The target is a DUF2218 domain-containing protein from Rhizobium.

Target sequence: MRHYVAEAFVAVTDAPCVAERICTWIRHFCGAIVTEGCDRILTFEDGRAIIRLTGDGLFFRVSARDLVTTYGIRALIEGSLLKLASSSAMSTKLFPAMVSHFVWSTTAWPTDTAG

Starting antibody Fv, with heavy chain (HC) and light chain (LC) each numbered sequentially: VH: QVQLQQSGPGLVKPSGTLSLTCAVSGASVSDPSSQSWVRQSPGRGLEWIGGINFFGNTYYSPSLKSRVTMSVDQPKNQFSLHLTSVTAADTAVYYCARMEPFDEYWGQGTLVTVSS VL: DIQLTQSPSSLSVSVGDRVTITCRASQAIDNDLAWYQQKPGKAPKLLLYAASTLQSGVPSRFSGSGSGTDFTLTISSLQPEDFATYYCQHDGRYQFFGGGTKVEIK

All structures and binding effects described here were computed rather than measured.

The first trial made the change LC R93F. Arg93, in CDR-L3, formed a salt bridge with target Glu45, packed against target Cys30 and hydrogen-bonded to its backbone. Predicted affinity went down, and the starting design remained the template, the best design so far and the basis for the next change. Phe93 lay against target His28, Phe29, Cys30 and Gly31, but lost both polar interactions, and a hydrogen bond from LC Asn31 to target Glu20 also disappeared. The broader packing probably could not repay those losses.

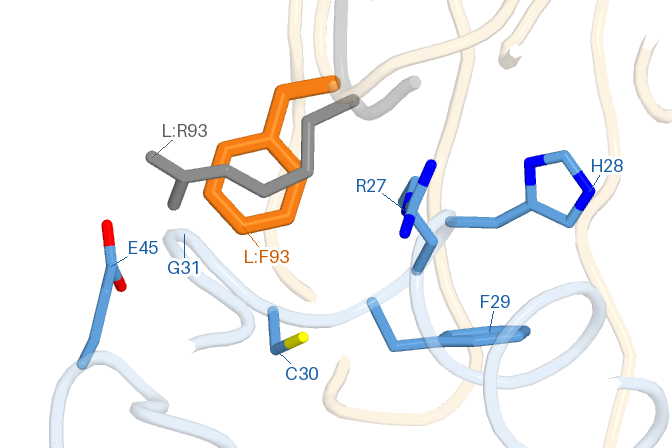
LC R93F near target His28, Phe29, Cys30, Gly31 and Glu45, with the old side chain in gray, the new one in orange and target residues in blue. Each close-up shows one of several predicted models, with close polar atoms joined by dashes; only those that persist from model to model count as bonds in the text.

The second trial tested HC S33R in CDR-H1, where Ser33 only grazed target Trp25 and Phe29. With arginine introduced, computed affinity fell sharply. The variant could not be placed reliably on the target, so there were no new contacts to interpret. A long, charged side chain may have been hard to accommodate beside two aromatic rings.

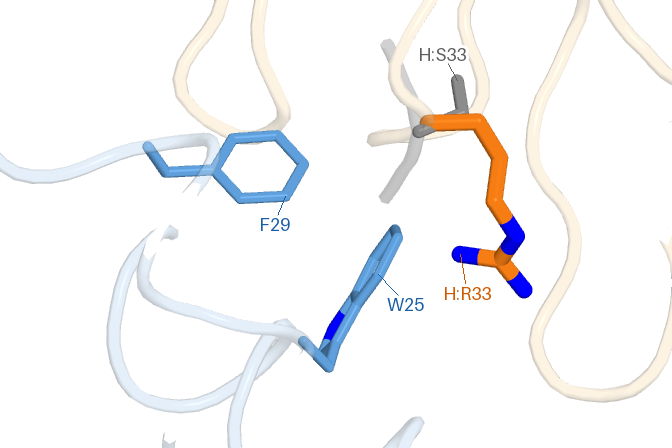
HC S33R, laid onto the earlier design's pose, with target Trp25 and Phe29.

Next came HC Y59A. Tyr59, in CDR-H2, hydrogen-bonded to target Glu45. The variant's affinity was estimated to be far lower than the template's, and its binding orientation was uncertain. Alanine has neither the hydroxyl nor the reach of tyrosine, so losing the link to Glu45 was a plausible cause.

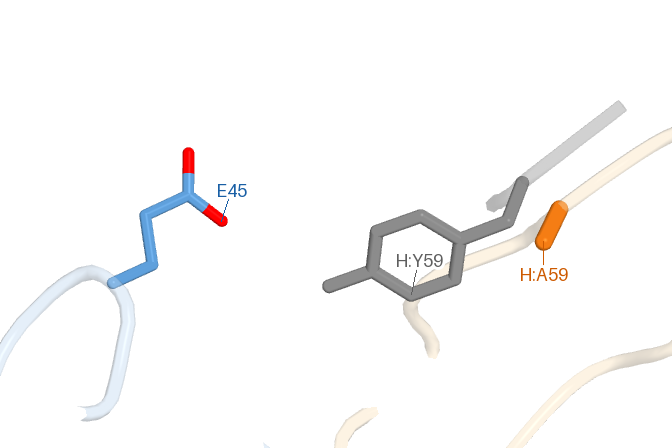
HC Y59A and target Glu45.

HC Y59M replaced the same tyrosine, and its hydrogen bond to target Glu45, with a long, flexible side chain. Bearing this substitution, the binder was predicted to bind much less strongly, again without a dependable pose. Methionine keeps much of the bulk but cannot donate that hydrogen bond. Together with alanine, it suggested that the position needed the hydroxyl, the rigid ring or both.

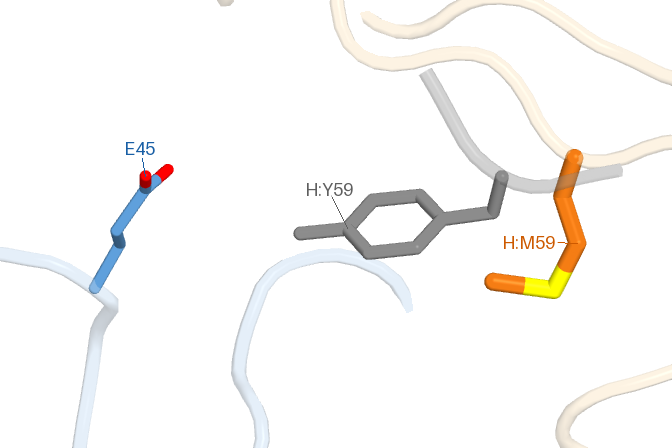
HC Y59M and target Glu45.

The fifth trial changed CDR-H3 with HC M99I + P101G + F102Y. Met99 packed against target Trp25 and His28; Pro101 against Trp25, Gly79, Ser80 and Lys83; and Phe102 against Arg21, Ser80, Lys83 and Leu84. The combination greatly weakened predicted affinity, and no trustworthy complex emerged. Glycine removes a packing surface and loosens the backbone, while isoleucine branches where methionine is slim. Either could have disturbed the loop, but no single change could be blamed.

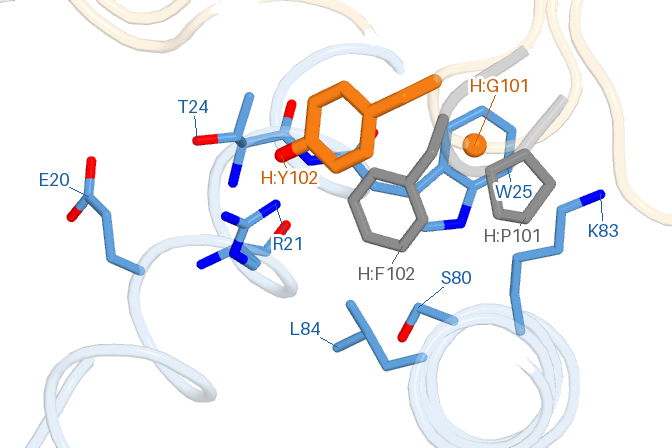
HC P101G and F102Y, laid onto the earlier design's pose, with target Glu20, Arg21, Thr24, Trp25, Ser80, Lys83 and Leu84.

HC P32L altered a CDR-H1 proline that rested on target Ala75 and Leu76. Modelled affinity dropped steeply, and the variant had no well-defined position on the target. Leucine suits such a nonpolar patch in principle, so the compact shape of proline, or its restraint on the backbone, may have been what mattered.

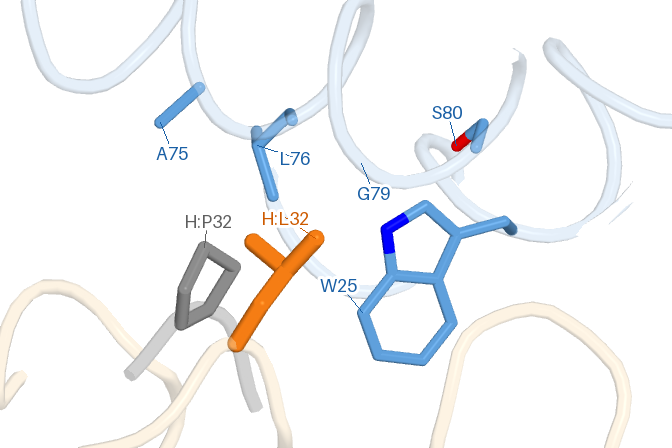
HC P32L with target Trp25, Ala75, Leu76, Gly79 and Ser80.

HC S33D returned to the serine that lightly brushed target Trp25 and Phe29. Predicted affinity went down a long way, with no reliable pose. Both charges had now fared badly here, which suggested that the site preferred a small, neutral residue. A side chain that hardly touches the target is not necessarily free to change.

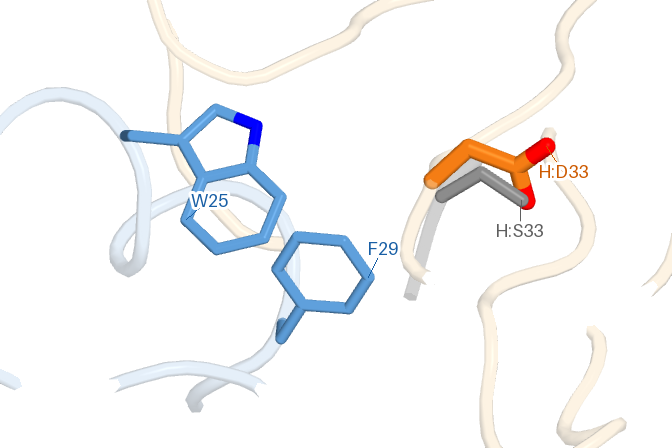
HC S33D with target Trp25 and Phe29.

The eighth trial combined HC M99L + P101K + F102Y, replacing the three CDR-H3 residues that covered target Trp25, His28 and the helix around Lys83. Computed affinity fell far below that of the template, and the binding mode was unresolved. Lys101 may have brought an unwelcome positive charge close to target Lys83. However, this set shared F102Y and the loss of Met99 with the fifth trial, so the cause remained open.

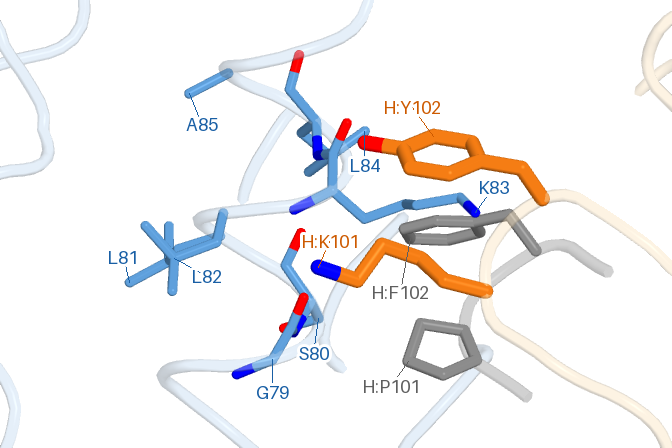
HC P101K and F102Y, laid onto the earlier design's pose, with the target stretch from Gly79 to Ala85.

HC Q35W + HC P101I + LC D32Y involved three loops. Gln35, in CDR-H1, had no consistent target contact, and Pro101 touched target Trp25, Gly79, Ser80 and Lys83. Asp32, in CDR-L1, packed against target Arg27 and formed a salt bridge with it. This variant's affinity was estimated to be much lower, and it could not be positioned with confidence. All three side chains grew, so crowding was possible, but their effects could not be separated.

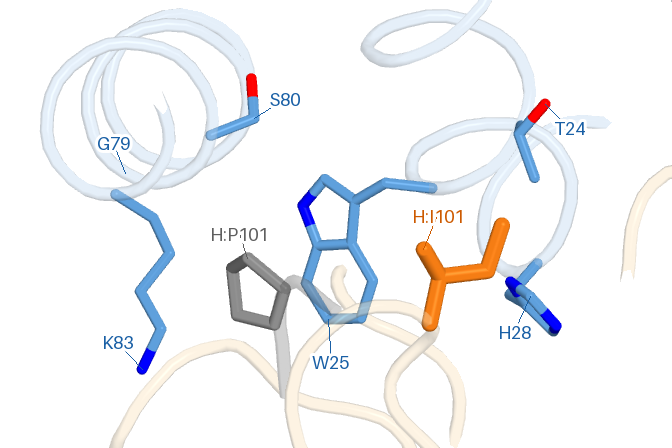
HC P101I, laid onto the earlier design's pose, with target Thr24, Trp25, His28, Gly79, Ser80 and Lys83.

The tenth trial tested HC S34L in CDR-H1, where Ser34 lay against target Phe29. With leucine in place, the binder was predicted to bind more strongly, and the variant became the template. Leu34 packed against target His28 instead. A larger nonpolar side chain probably filled the space beside these target rings better than serine had.

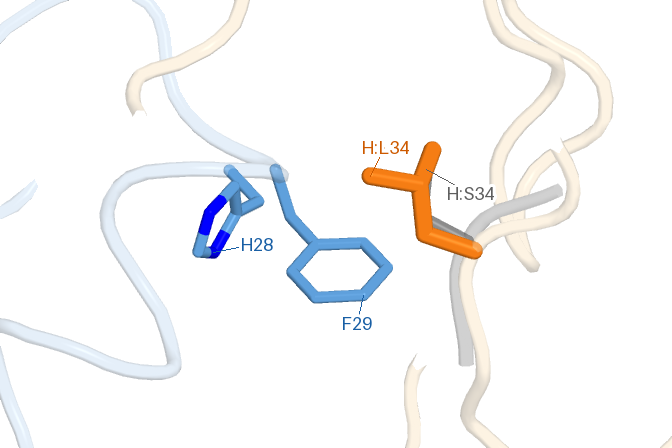
HC S34L with target His28 and Phe29.

HC E100Y + LC G92F + LC R93K followed. Glu100, in CDR-H3, skimmed target Trp25, and Gly92, in CDR-L3, skimmed target His28. In this template, Arg93 packed against target His28 and Cys30. The set severely weakened predicted affinity and was dropped. Tyr100 still hardly reached Trp25, Phe92 packed against target Arg27, and Lys93 hydrogen-bonded to the Cys30 backbone but lost arginine's packing. HC Phe55 also lost contact with target Ile73. The added bulk may have shifted the binder, though no change was tested alone.

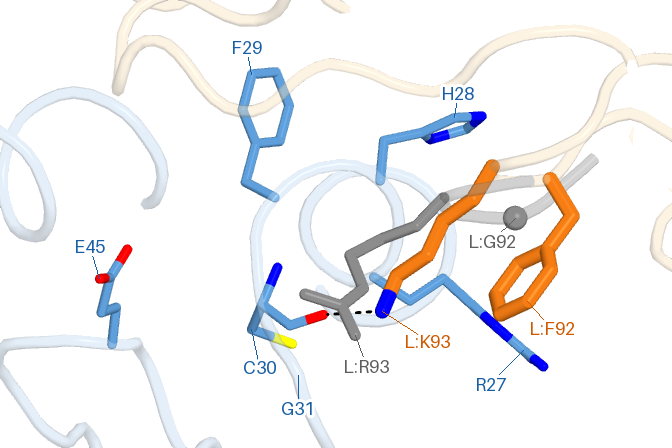
LC G92F and R93K with target Arg27, His28, Phe29, Cys30, Gly31 and Glu45.

The twelfth trial made the change HC F102E. In the template, Phe102 contacted target Arg21, Trp25, Ser80, Lys83 and Leu84. Computed affinity rose, and the change was carried forward alongside HC S34L. Glu102 formed a salt bridge with Arg21 while still packing against Lys83 and Leu84. Elsewhere, LC Tyr49 gained a hydrogen bond to Arg21, HC Phe54 reached target Ala75, and LC Arg93 reached target Phe29. With two basic target residues nearby, a matching charge was probably worth more than the ring's wider contact.

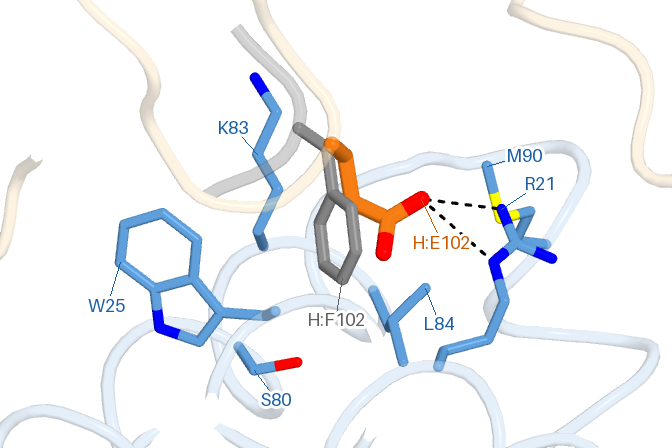
HC F102E with target Arg21, Trp25, Ser80, Lys83, Leu84 and Met90.

HC E100D shortened the glutamate at the edge of target Trp25 by one carbon, keeping its charge. Predicted affinity went down, so the template stayed as it was. Asp100 touched Trp25 just as lightly, but the new contacts of HC Phe54 with target Ala75 and LC Arg93 with target Phe29 vanished. The local contacts did not explain the result, and an indirect effect on the loop was possible.

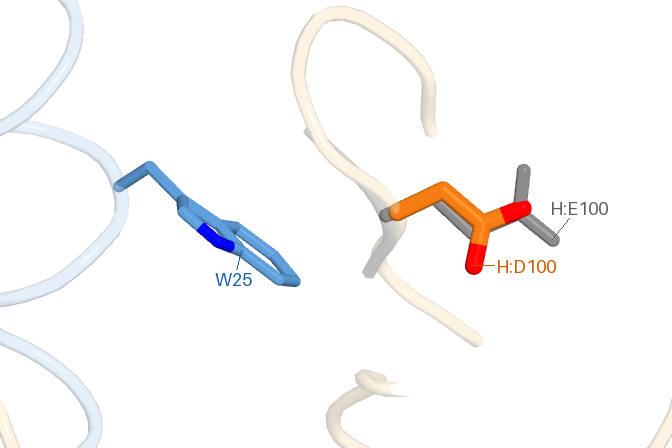
HC E100D and target Trp25.

The fourteenth trial combined HC E100D + HC P101I + LC D32Y. Glu100 grazed target Trp25, Pro101 packed against Trp25, Gly79, Ser80 and Lys83, and Asp32 held its salt bridge to target Arg27. The variant's affinity was estimated to be higher than the template's, and all three changes were kept. Asp100 remained peripheral, Ile101 packed against Trp25 and Lys83, and Tyr32 lay against Arg27 without the salt bridge. HC Glu102 switched its salt bridge from target Arg21 to Lys83. HC Phe55 gained target Thr69 and HC Asn57 gained target Glu45, while HC Leu34 lost His28 and HC Phe54 lost Ala75.

These shifts suggested that the interface had settled differently as a whole. E100D alone had lowered predicted affinity, so the benefit probably came from the other two changes or from the combination. Those two had fared badly in the ninth trial, but there they accompanied HC Q35W on a template lacking S34L and F102E. Either the tryptophan or the different background could have accounted for the contrast.

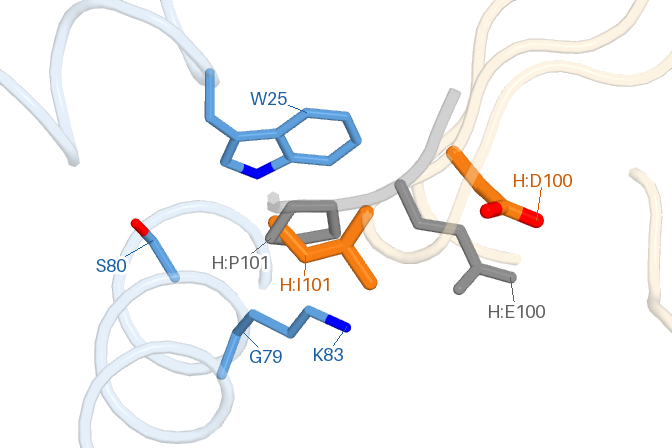
HC E100D and P101I with target Trp25, Gly79, Ser80 and Lys83.

HC M99F put an aromatic ring in place of the methionine that packed against target Trp25 and His28. Bearing this substitution, the binder was expected to bind less strongly, and the change was not kept. Phe99 touched the same two residues, and LC Asp91 gained a salt bridge to target Arg27. However, HC Glu102 lost its packing on target Lys83, and LC Asn31 lost a backbone hydrogen bond with Arg27. Flexible methionine may have fitted this spot with less disturbance to its neighbors.

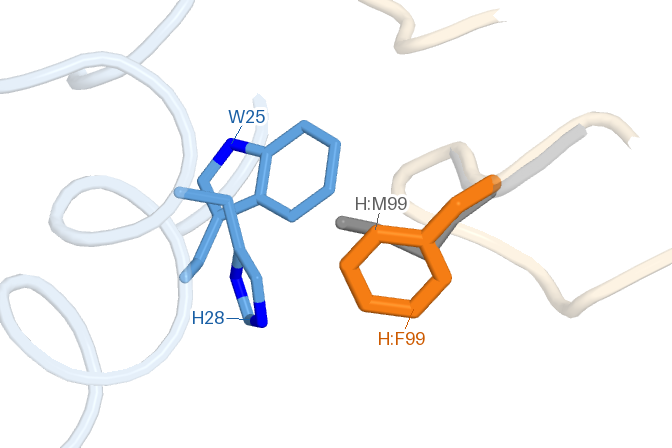
HC M99F with target Trp25 and His28.

The best design overall came from the fourteenth trial and carried HC S34L + E100D + P101I + F102E together with LC D32Y. Its predicted affinity was far higher than that of the starting design, and its interface was modelled with confidence.

Final sequence: VH: QVQLQQSGPGLVKPSGTLSLTCAVSGASVSDPSLQSWVRQSPGRGLEWIGGINFFGNTYYSPSLKSRVTMSVDQPKNQFSLHLTSVTAADTAVYYCARMDIEDEYWGQGTLVTVSS VL: DIQLTQSPSSLSVSVGDRVTITCRASQAIDNYLAWYQQKPGKAPKLLLYAASTLQSGVPSRFSGSGSGTDFTLTISSLQPEDFATYYCQHDGRYQFFGGGTKVEIK

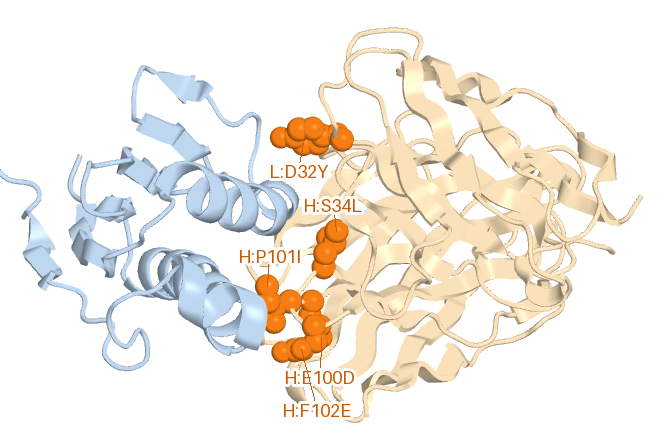
The whole final complex, with the target in pale blue, the binder in pale orange and the side chains that differ from the start as orange spheres.

For this target, the predictions favored nonpolar packing on its helices, supported by well-placed polar partners. HC Phe54 and Phe55, never varied, covered the patch around target Phe29, Phe44, Gly72, Ile73 and Leu76, with HC Pro32 beside them on Ala75. Target Trp25 and His28 suited a flexible methionine at HC 99, and leucine was preferred to serine at HC 34. Isoleucine at HC 101 and tyrosine at LC 32, packed on target Trp25 and Arg27 respectively, were supported only as part of a combination. The basic patch of target Arg21 and Lys83 favored an acidic side chain at HC 102, while target Glu45 was best served by HC Tyr59 and LC Arg93.

The predictions argued against a charge at HC 33, leucine at HC 32, phenylalanine at HC 99, aspartate at HC 100 as a lone change, and trading either polar partner of Glu45 for a nonpolar side chain.